A nanobody on the helix-turn-helix domain of a LuxR-type protein: worked problems

The most distinctive feature of this site is a tryptophan, the only one in the target's chain. It lies on a helix near the end of the chain, with a leucine, a glutamate and a methionine close by. The target is a HTH luxR-type domain-containing protein from Ralstonia, and domains of this family typically bind DNA. The binder is a nanobody, a single antibody domain that reaches its target mainly through three loops, CDR1, CDR2 and CDR3.

Every structure and every outcome below comes from computation; nothing here has been measured.

Target sequence: MLAERSPLAQLQERLAPHESRVLHLLLTEAAEKQIAEQLGLAISTTHSYITNVYRKFGVRGRAGLMSLWLKEMQNR

Starting nanobody: QVQLVETGGGLVQPGGSLRLSCTASGFTISKNIMTWYRQAPGKQRELVAVIFPYDNPTNYTDSVRGRFTISRDNTKNMVYLQMNSLKPEDTAVYYCNVAWGNSWGQGTQVTVSS

Here is the predicted structure of the unmutated complex.
């Protein structure tokens, strides 16, 4: 496997635009309701996008996602 | 081949300004979180600024907030860092990258000296 970019770098390109917007807000620690309000989405739709983001990043929830982000911020 | 080329560094007096540019090739920046890092001698590379795709929200490390502005031009595949009110502690080599990227450019040296 000689990919030039990390799997995480490539994964972010596979997000739909709404999923990418959700990713940003998850990394700011906004609550699910606040994310829905900021994006103009129903809460059920927002929850589905959040769940898809976690699945695509291979994490179980926000704590796992934040761990990936903290490693980016601190171990570069 | 992923490549990142940083330009625009130089020697500037305290209080001065510089605009750094980053040209990305081998991928398009439009769907990606783009970042600026800096590394001073003897220190670890630290995140300076981040810009997210689509609506372009940004975030900054506390020491540069209000003085530095990250921006992007998706049509040119370029990322920028406008650096105002520069201080000697901003002296470092500056690098751009995609979040979680493994390829680094050579960086561009910024030196703030009286």
């Amino acid at each position: 496997m000689l990919a030039e970019r990390s799997p995480l770098a490539q994964l972010q390109e596979r997000l739909a635009p709404h999923e990418s917007r959700v990713l940003h807000l998850l990394l700011t620690e906004a609550a699910e309701k606040q994310i829905a309000e900021q994006l103009g989405l129903a809460i059920s739709t927002t929850h589905s996008y959040i769940t898809n983001v976690y699945r695509k990043f291979g994490v179980r929830g926000r704590a796992g996602l934040m761990s990936l982000w903290l490693k980016e911020m601190q171990n570069r | 081949q992923v490549q990142l080329v940083e330009t625009g560094g130089g020697l500037v007096q305290p209080g001065g300004s510089l605009r750094l540019s980053c040209t990305a090739s081998g991928f398009t920046i439009s769907k990606n979180i783009m970042t600026w890092y800096r590394q001073a001698p003897g220190k670890q590379r630290e995140l300076v600024a981040v810009i997210f795709p689509y609506d372009n929200p940004t975030n900054y490390t506390d020491s540069v907030r209000g003085r530095f502005t990250i921006s992007r031009d998706n049509t040119k595949n370029m990322v920028y860092l406008q650096m105002n009110s520069l201080k000697p502690e901003d002296t470092a080599v500056y690098y751009c990258n995609v979040a979680w990227g493994n390829s680094w450019g050579q960086g561009t040296q910024v030196t703030v000296s009286s």

Residues are numbered sequentially along each chain. The target's tryptophan is Trp69, flanked by Leu68, Glu72 and Met73. Another helix offers His24 and Leu27, with Arg21 nearby, and a third stretch offers Ala9, Gln12 and Glu13. In the starting model the binder's Trp100 (CDR3) and Phe52 (CDR2) supply much of the greasy contact, while its Asp55 forms a salt bridge with the target's Arg21. Each mutant below is compared with the parent, meaning the best design so far.

Problem: If we make the mutation tyrosine in place of Phe27, in CDR1, do we lose affinity?

Solution: No, the prediction is that we gain it, and Tyr27 joins the parent. Phe27 rests against the target's Arg5; Tyr27 keeps that contact and adds Ala9. Nearby, the binder's Val2 and Thr28 gain backbone hydrogen bonds to Ala3 and Glu13. Tyrosine keeps the aromatic ring and adds a polar hydroxyl, which probably suits this mixed, partly charged edge.

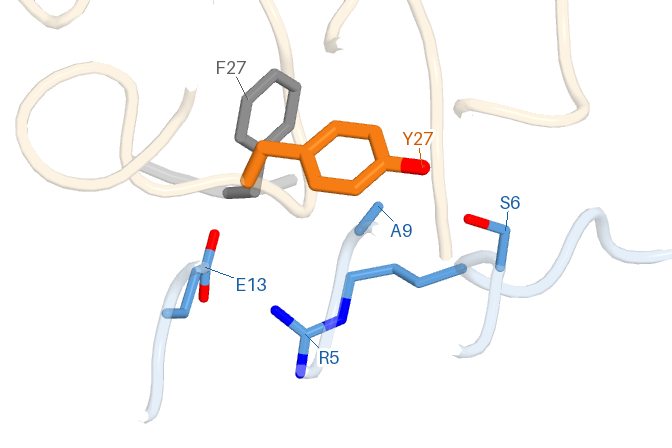
Close-up of tyrosine in place of Phe27, with the old side chain gray, the new one orange and the target's Arg5, Ser6, Ala9 and Glu13 blue. Here and below, any dashes link polar atoms that lie close in one sampled model; the text goes by what most predictions agree on, which may be fewer bonds.

Problem: Does the mutant with serine in place of Ala99, in CDR3, represent an improvement in binding to the target?

Solution: No, a large regression is predicted, and the parent stands. The backbone of Ala99 hydrogen-bonds to the target's Gln12. With Ser99 that bond is gone, and the side chain sits against Glu72 instead. The binder's Tyr37 also loses its hydrogen bond to the backbone of Glu72. Serine is only a little larger than alanine but it is polar, so this spot seems to tolerate little change.

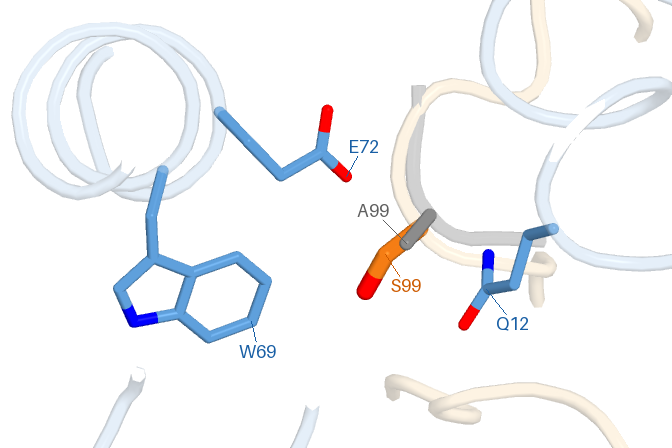
Close-up of serine in place of Ala99, with the target's Gln12, Trp69 and Glu72.

Problem: Could I trouble you to assess whether threonine in place of Trp100, in CDR3, turns this nanobody into a better or a worse binder?

Solution: A far worse binder, by prediction, so Trp100 stays. In the parent its side chain spreads over Leu8, Gln12, Phe57, Leu68, Trp69 and Glu72 and hydrogen-bonds to the backbone of Leu68, while its own backbone bonds to Ser6 and Glu72. The model finds no trustworthy placement for the threonine mutant. Threonine is much smaller and has no aromatic ring, so it probably cannot cover that greasy surface.

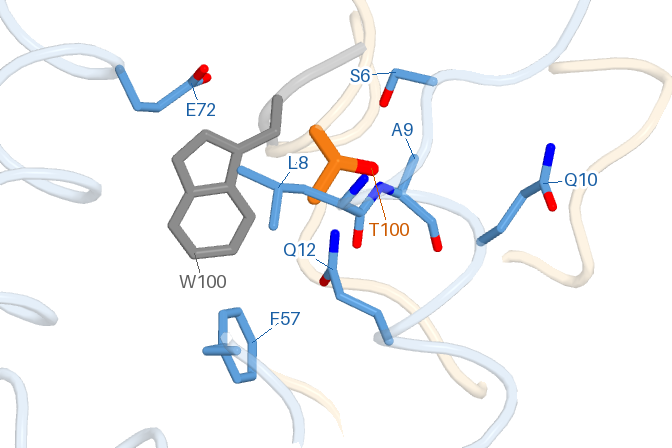
Close-up of threonine in place of Trp100, the mutant laid onto the parent's pose, with the target's Ser6, Leu8, Ala9, Gln10, Gln12, Phe57 and Glu72.

Problem: Is the effect of proline in place of Gly26, in CDR1, on affinity positive, negative, or null?

Solution: Negative, according to the prediction, though not among the largest losses; Gly26 is kept. Glycine is only just within reach of the target's Arg5. Pro26 sits firmly against it, and the neighboring Tyr27 even gains a hydrogen bond to the backbone of Ser6. The contacts therefore do not explain the loss. More contact is not always better.

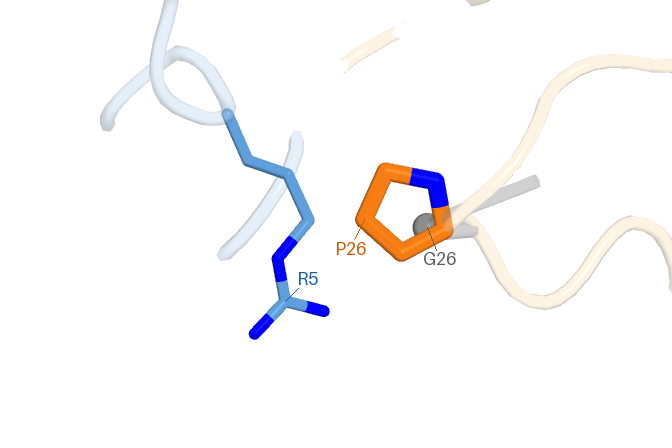
Close-up of proline in place of Gly26, with the target's Arg5.

Problem: If we make the mutation histidine in place of Ala99, the CDR3 position already tried with serine, do we lose affinity?

Solution: Yes, affinity is predicted to fall by a wide margin, and Ala99 remains. The parent's backbone bond from Ala99 to the target's Gln12 cannot be followed here, because the mutant's modelled pose is not reliable. Histidine is both bulkier and more polar than alanine. Taken with the serine result, this suggests that the position wants a small, nonpolar side chain.

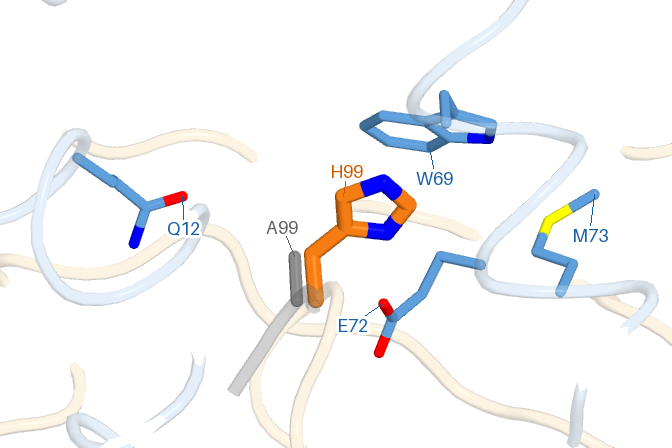
Close-up of histidine in place of Ala99, with the target's Gln12, Trp69, Glu72 and Met73.

Problem: Does the mutant with serine in place of Pro57, in CDR2, represent an improvement in binding to the target?

Solution: No, the prediction is a large regression, and the parent keeps Pro57. The proline lies against the target's His24. The serine mutant gives no dependable pose, so its new contacts cannot be read. Serine is smaller and more polar, and it may cover His24 less well, but one mutation cannot settle that.

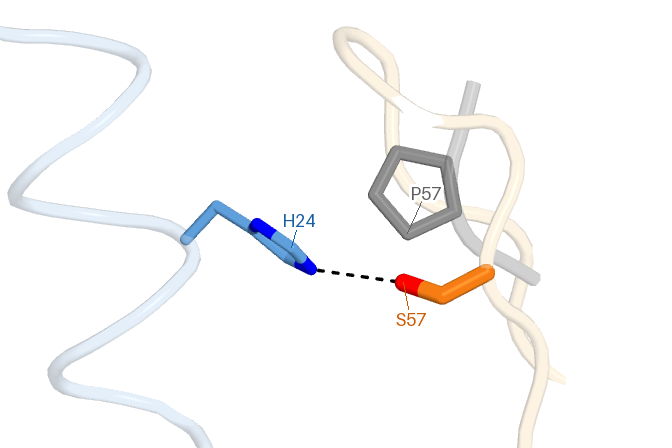
Close-up of serine in place of Pro57, with the target's His24.

Problem: Could I trouble you to assess whether serine in place of Tyr54, in CDR2, turns this nanobody into a better or a worse binder?

Solution: A far worse binder is the prediction, and Tyr54 is retained. The tyrosine covers the target's Pro17, Ser20 and Arg21. With serine, the model cannot place the complex with confidence. The likely reason is size: serine keeps a hydroxyl but loses the whole aromatic ring that made those contacts.

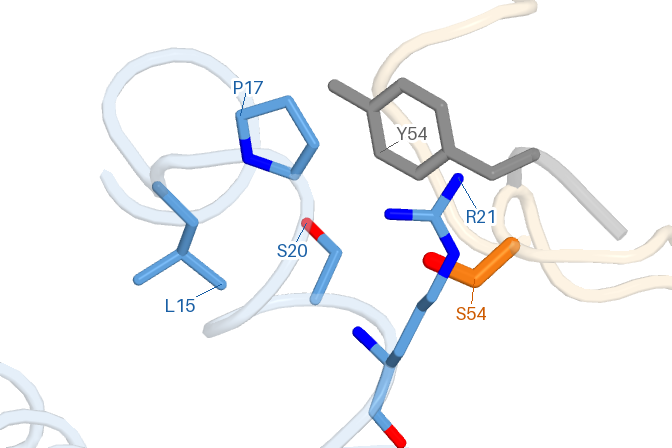
Close-up of serine in place of Tyr54, the mutant laid onto the parent's pose, with the target's Leu15, Pro17, Ser20 and Arg21.

Problem: Is the effect of phenylalanine in place of Tyr54 on affinity positive, negative, or null?

Solution: Negative, as predicted, but less severely than with serine; the parent is unchanged. Phe54 still touches Ser20 and Arg21, but it exchanges Pro17 for His24. The binder's Asp55 loses its salt bridge with Arg21, and Pro57 loses its contact with His24. Keeping the ring seems to save part of the binding, while losing the polar hydroxyl seems to cost something.

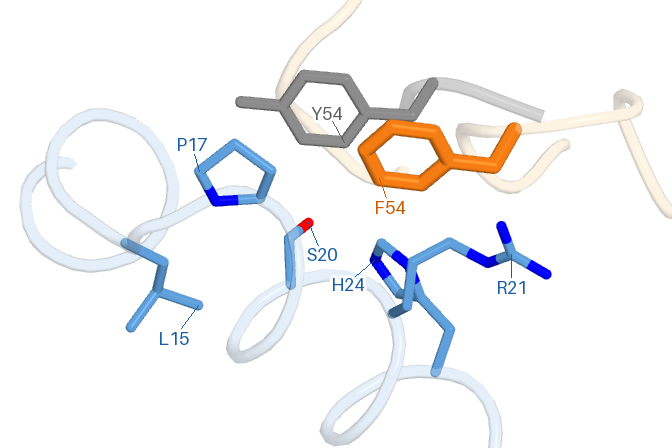
Close-up of phenylalanine in place of Tyr54, with the target's Leu15, Pro17, Ser20, Arg21 and His24.

Problem: If we make the mutation histidine in place of Asn32, in CDR1, do we lose affinity?

Solution: No, we gain it, and the predicted gain is large; His32 joins Tyr27 in the parent. Asn32 hydrogen-bonds to the target's Gln12 and Glu13 and lies against both. His32 still lies against both, but its hydrogen bond now goes to the backbone of Ala9. Tyr27 loses its contact with Ala9, and Val2 its contact with Glu4. The count of contacts does not account for so large a gain; histidine's larger, aromatic yet polar side chain may simply fit this patch better.

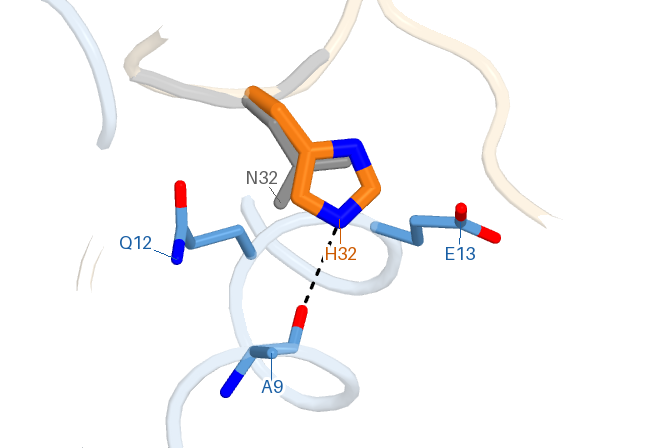
Close-up of histidine in place of Asn32, with the target's Ala9, Gln12 and Glu13.

Problem: Does the mutant with serine in place of Phe52, in CDR2, represent an improvement in binding to the target?

Solution: No, a large regression is predicted, so Phe52 stays. The phenylalanine fills the space beside the target's His24, Leu27 and Trp69; Ser52 reaches only His24. The binder's Ile33 picks up Leu23 and His24, but Tyr37 loses its hydrogen bond to the backbone of Glu72. A small polar side chain is probably a poor substitute for an aromatic one on this greasy surface.

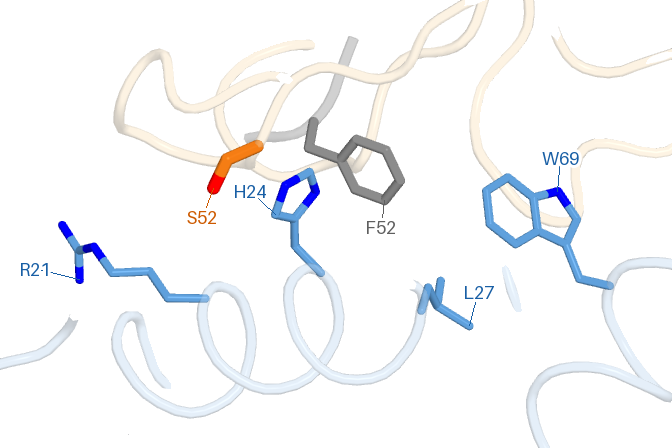
Close-up of serine in place of Phe52, with the target's Arg21, His24, Leu27 and Trp69.

Problem: Could I trouble you to assess whether methionine in place of Asn102, in CDR3, turns this nanobody into a better or a worse binder?

Solution: A much worse binder, the prediction says, and Asn102 is kept. In the parent it sits beside the target's Ser6. No reliable pose emerges for the mutant. Methionine is longer and nonpolar, which probably suits the neighborhood of a small polar serine less well than asparagine does.

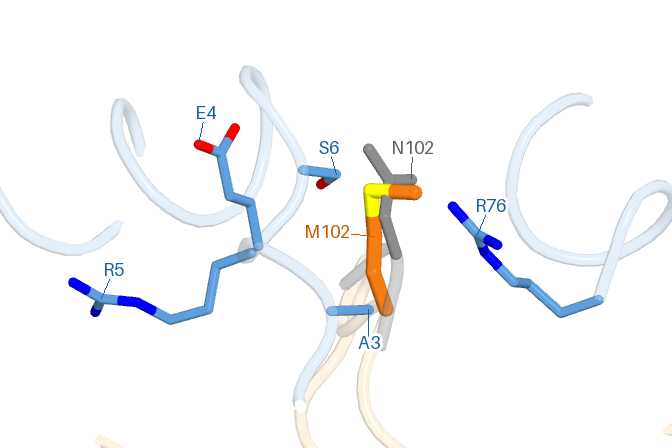
Close-up of methionine in place of Asn102, with the target's Ala3, Glu4, Arg5, Ser6 and Arg76.

Problem: Is the effect of aspartate in place of Pro57, the CDR2 position earlier given serine, on affinity positive, negative, or null?

Solution: Negative, and strongly so by prediction; Pro57 remains. Yet Asp57 stays against the target's His24 and adds a hydrogen bond to it. Elsewhere, the binder's Tyr37 loses both its hydrogen bonds to Glu72 and its contact with Arg76. The local contacts do not explain the loss, so touching His24 cannot be all that Pro57 contributes.

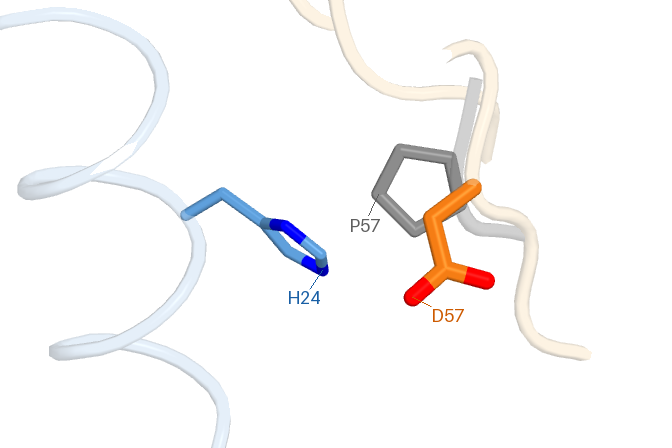
Close-up of aspartate in place of Pro57, with the target's His24.

Problem: If we make the mutation leucine in place of Ile33, in CDR1, do we lose affinity?

Solution: Yes, the predicted affinity falls sharply, and the parent keeps Ile33. Its side chain rests on the target's Trp69, and its backbone hydrogen-bonds to Gln12. The leucine mutant has no pose that can be trusted. Leucine is just as greasy and the same size, so the difference probably lies in its shape.

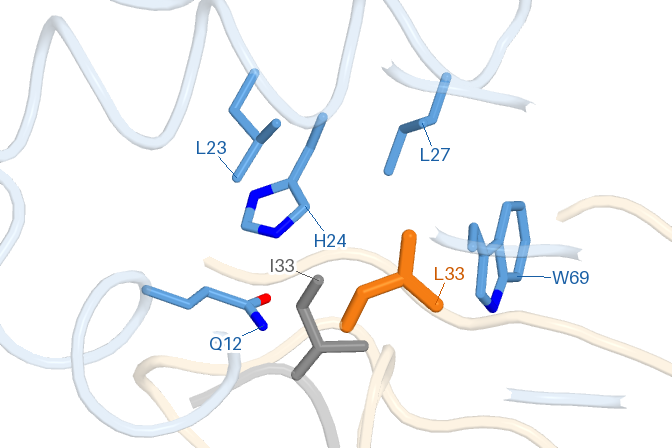
Close-up of leucine in place of Ile33, with the target's Gln12, Leu23, His24, Leu27 and Trp69.

Problem: Does the mutant with asparagine in place of Tyr54 represent an improvement in binding to the target?

Solution: No, it is predicted to be a large regression, and Tyr54 holds its place. Asn54 touches only Arg21, giving up Pro17 and Ser20. The Asp55 salt bridge with Arg21 disappears, and His32 exchanges its bond to the backbone of Ala9 for one to Glu13. Asparagine, like serine, is polar but lacks the ring, and both fare worse than phenylalanine.

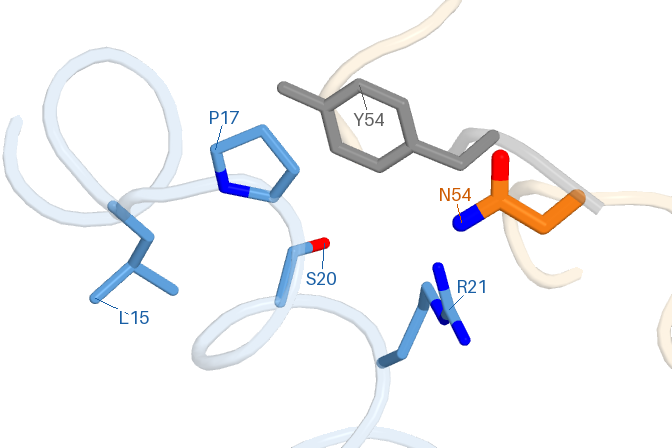
Close-up of asparagine in place of Tyr54, with the target's Leu15, Pro17, Ser20 and Arg21.

Problem: Could I trouble you to assess whether alanine in place of Pro57 turns this nanobody into a better or a worse binder?

Solution: A far worse binder, again by prediction, and the parent stands. Ala57 scarcely meets the target's His24. The neighboring Asp55 turns to hydrogen-bond with His24 and loses its salt bridge with Arg21. Alanine is small and nonpolar, so polarity alone cannot explain the failures here; what serine, aspartate and alanine share is the absence of proline's ring.

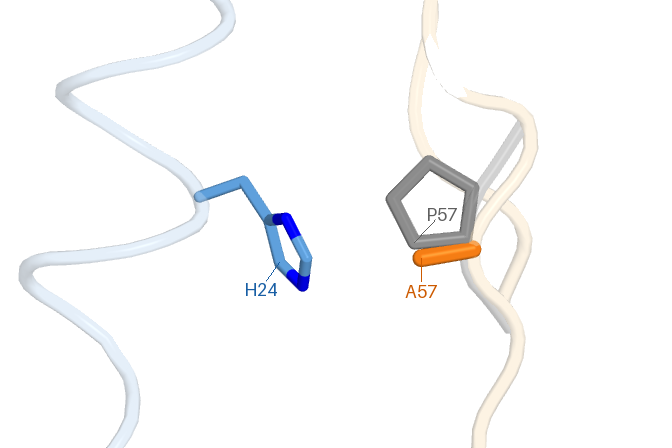
Close-up of alanine in place of Pro57, with the target's His24.

Problem: Is the effect of lysine in place of Thr35, in CDR1, on affinity positive, negative, or null?

Solution: Negative, with a large predicted loss, and Thr35 is kept. The threonine has only a marginal contact with the target's Glu72. Lysine's positive charge might look welcome beside that glutamate, but the model yields no confident placement. The long, charged side chain is probably too much for this position.

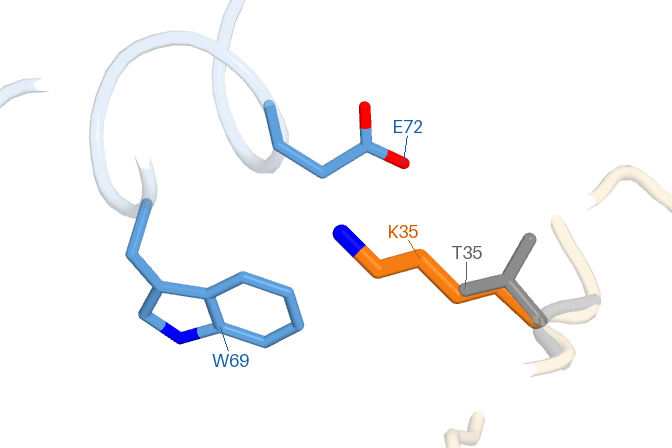
Close-up of lysine in place of Thr35, the mutant laid onto the parent's pose, with the target's Trp69 and Glu72.

The overall best is the parent carrying Tyr27 and His32, predicted to bind far better than the starting nanobody.

Final nanobody: QVQLVETGGGLVQPGGSLRLSCTASGYTISKHIMTWYRQAPGKQRELVAVIFPYDNPTNYTDSVRGRFTISRDNTKNMVYLQMNSLKPEDTAVYYCNVAWGNSWGQGTQVTVSS

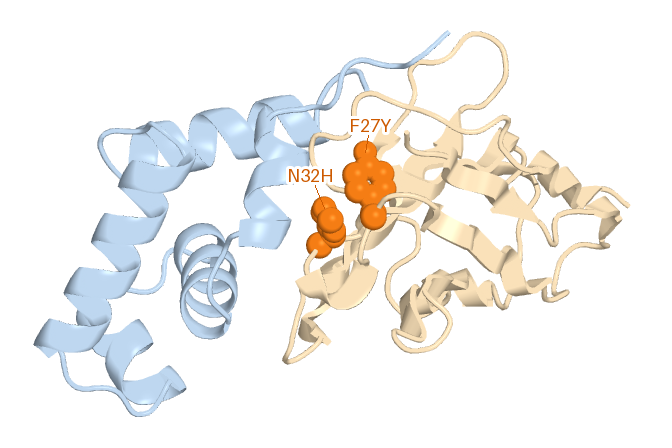
The whole final complex, with the target pale blue, the binder pale orange and the side chains that differ from the start shown as orange spheres.

What does this target want from a binder? Around Trp69, Leu27 and His24, the predictions favor greasy side chains of the right shape: Trp100 and Phe52 as large aromatics, and Ile33 rather than leucine. Beside them, Ala99 is best left small and nonpolar. Over Pro17, Ser20 and Arg21, they favor tyrosine at position 54, with phenylalanine a weaker second and small polar residues poor. Asp55 pairs with Arg21 in the final model, but it was never mutated, so its own worth is untested.

Near Ala9, Gln12 and Glu13, histidine at position 32 is favored over asparagine. Tyrosine at position 27 is favored over phenylalanine, though its contact with Ala9 is lost once His32 arrives. Pro57 and Gly26 are best kept, for reasons the contacts leave open. The predictions also advise against methionine at position 102 and lysine at position 35. The broader lesson is to judge a mutation by more than the contact it adds: Pro26 and Asp57 both gained one locally, and both were predicted to bind worse.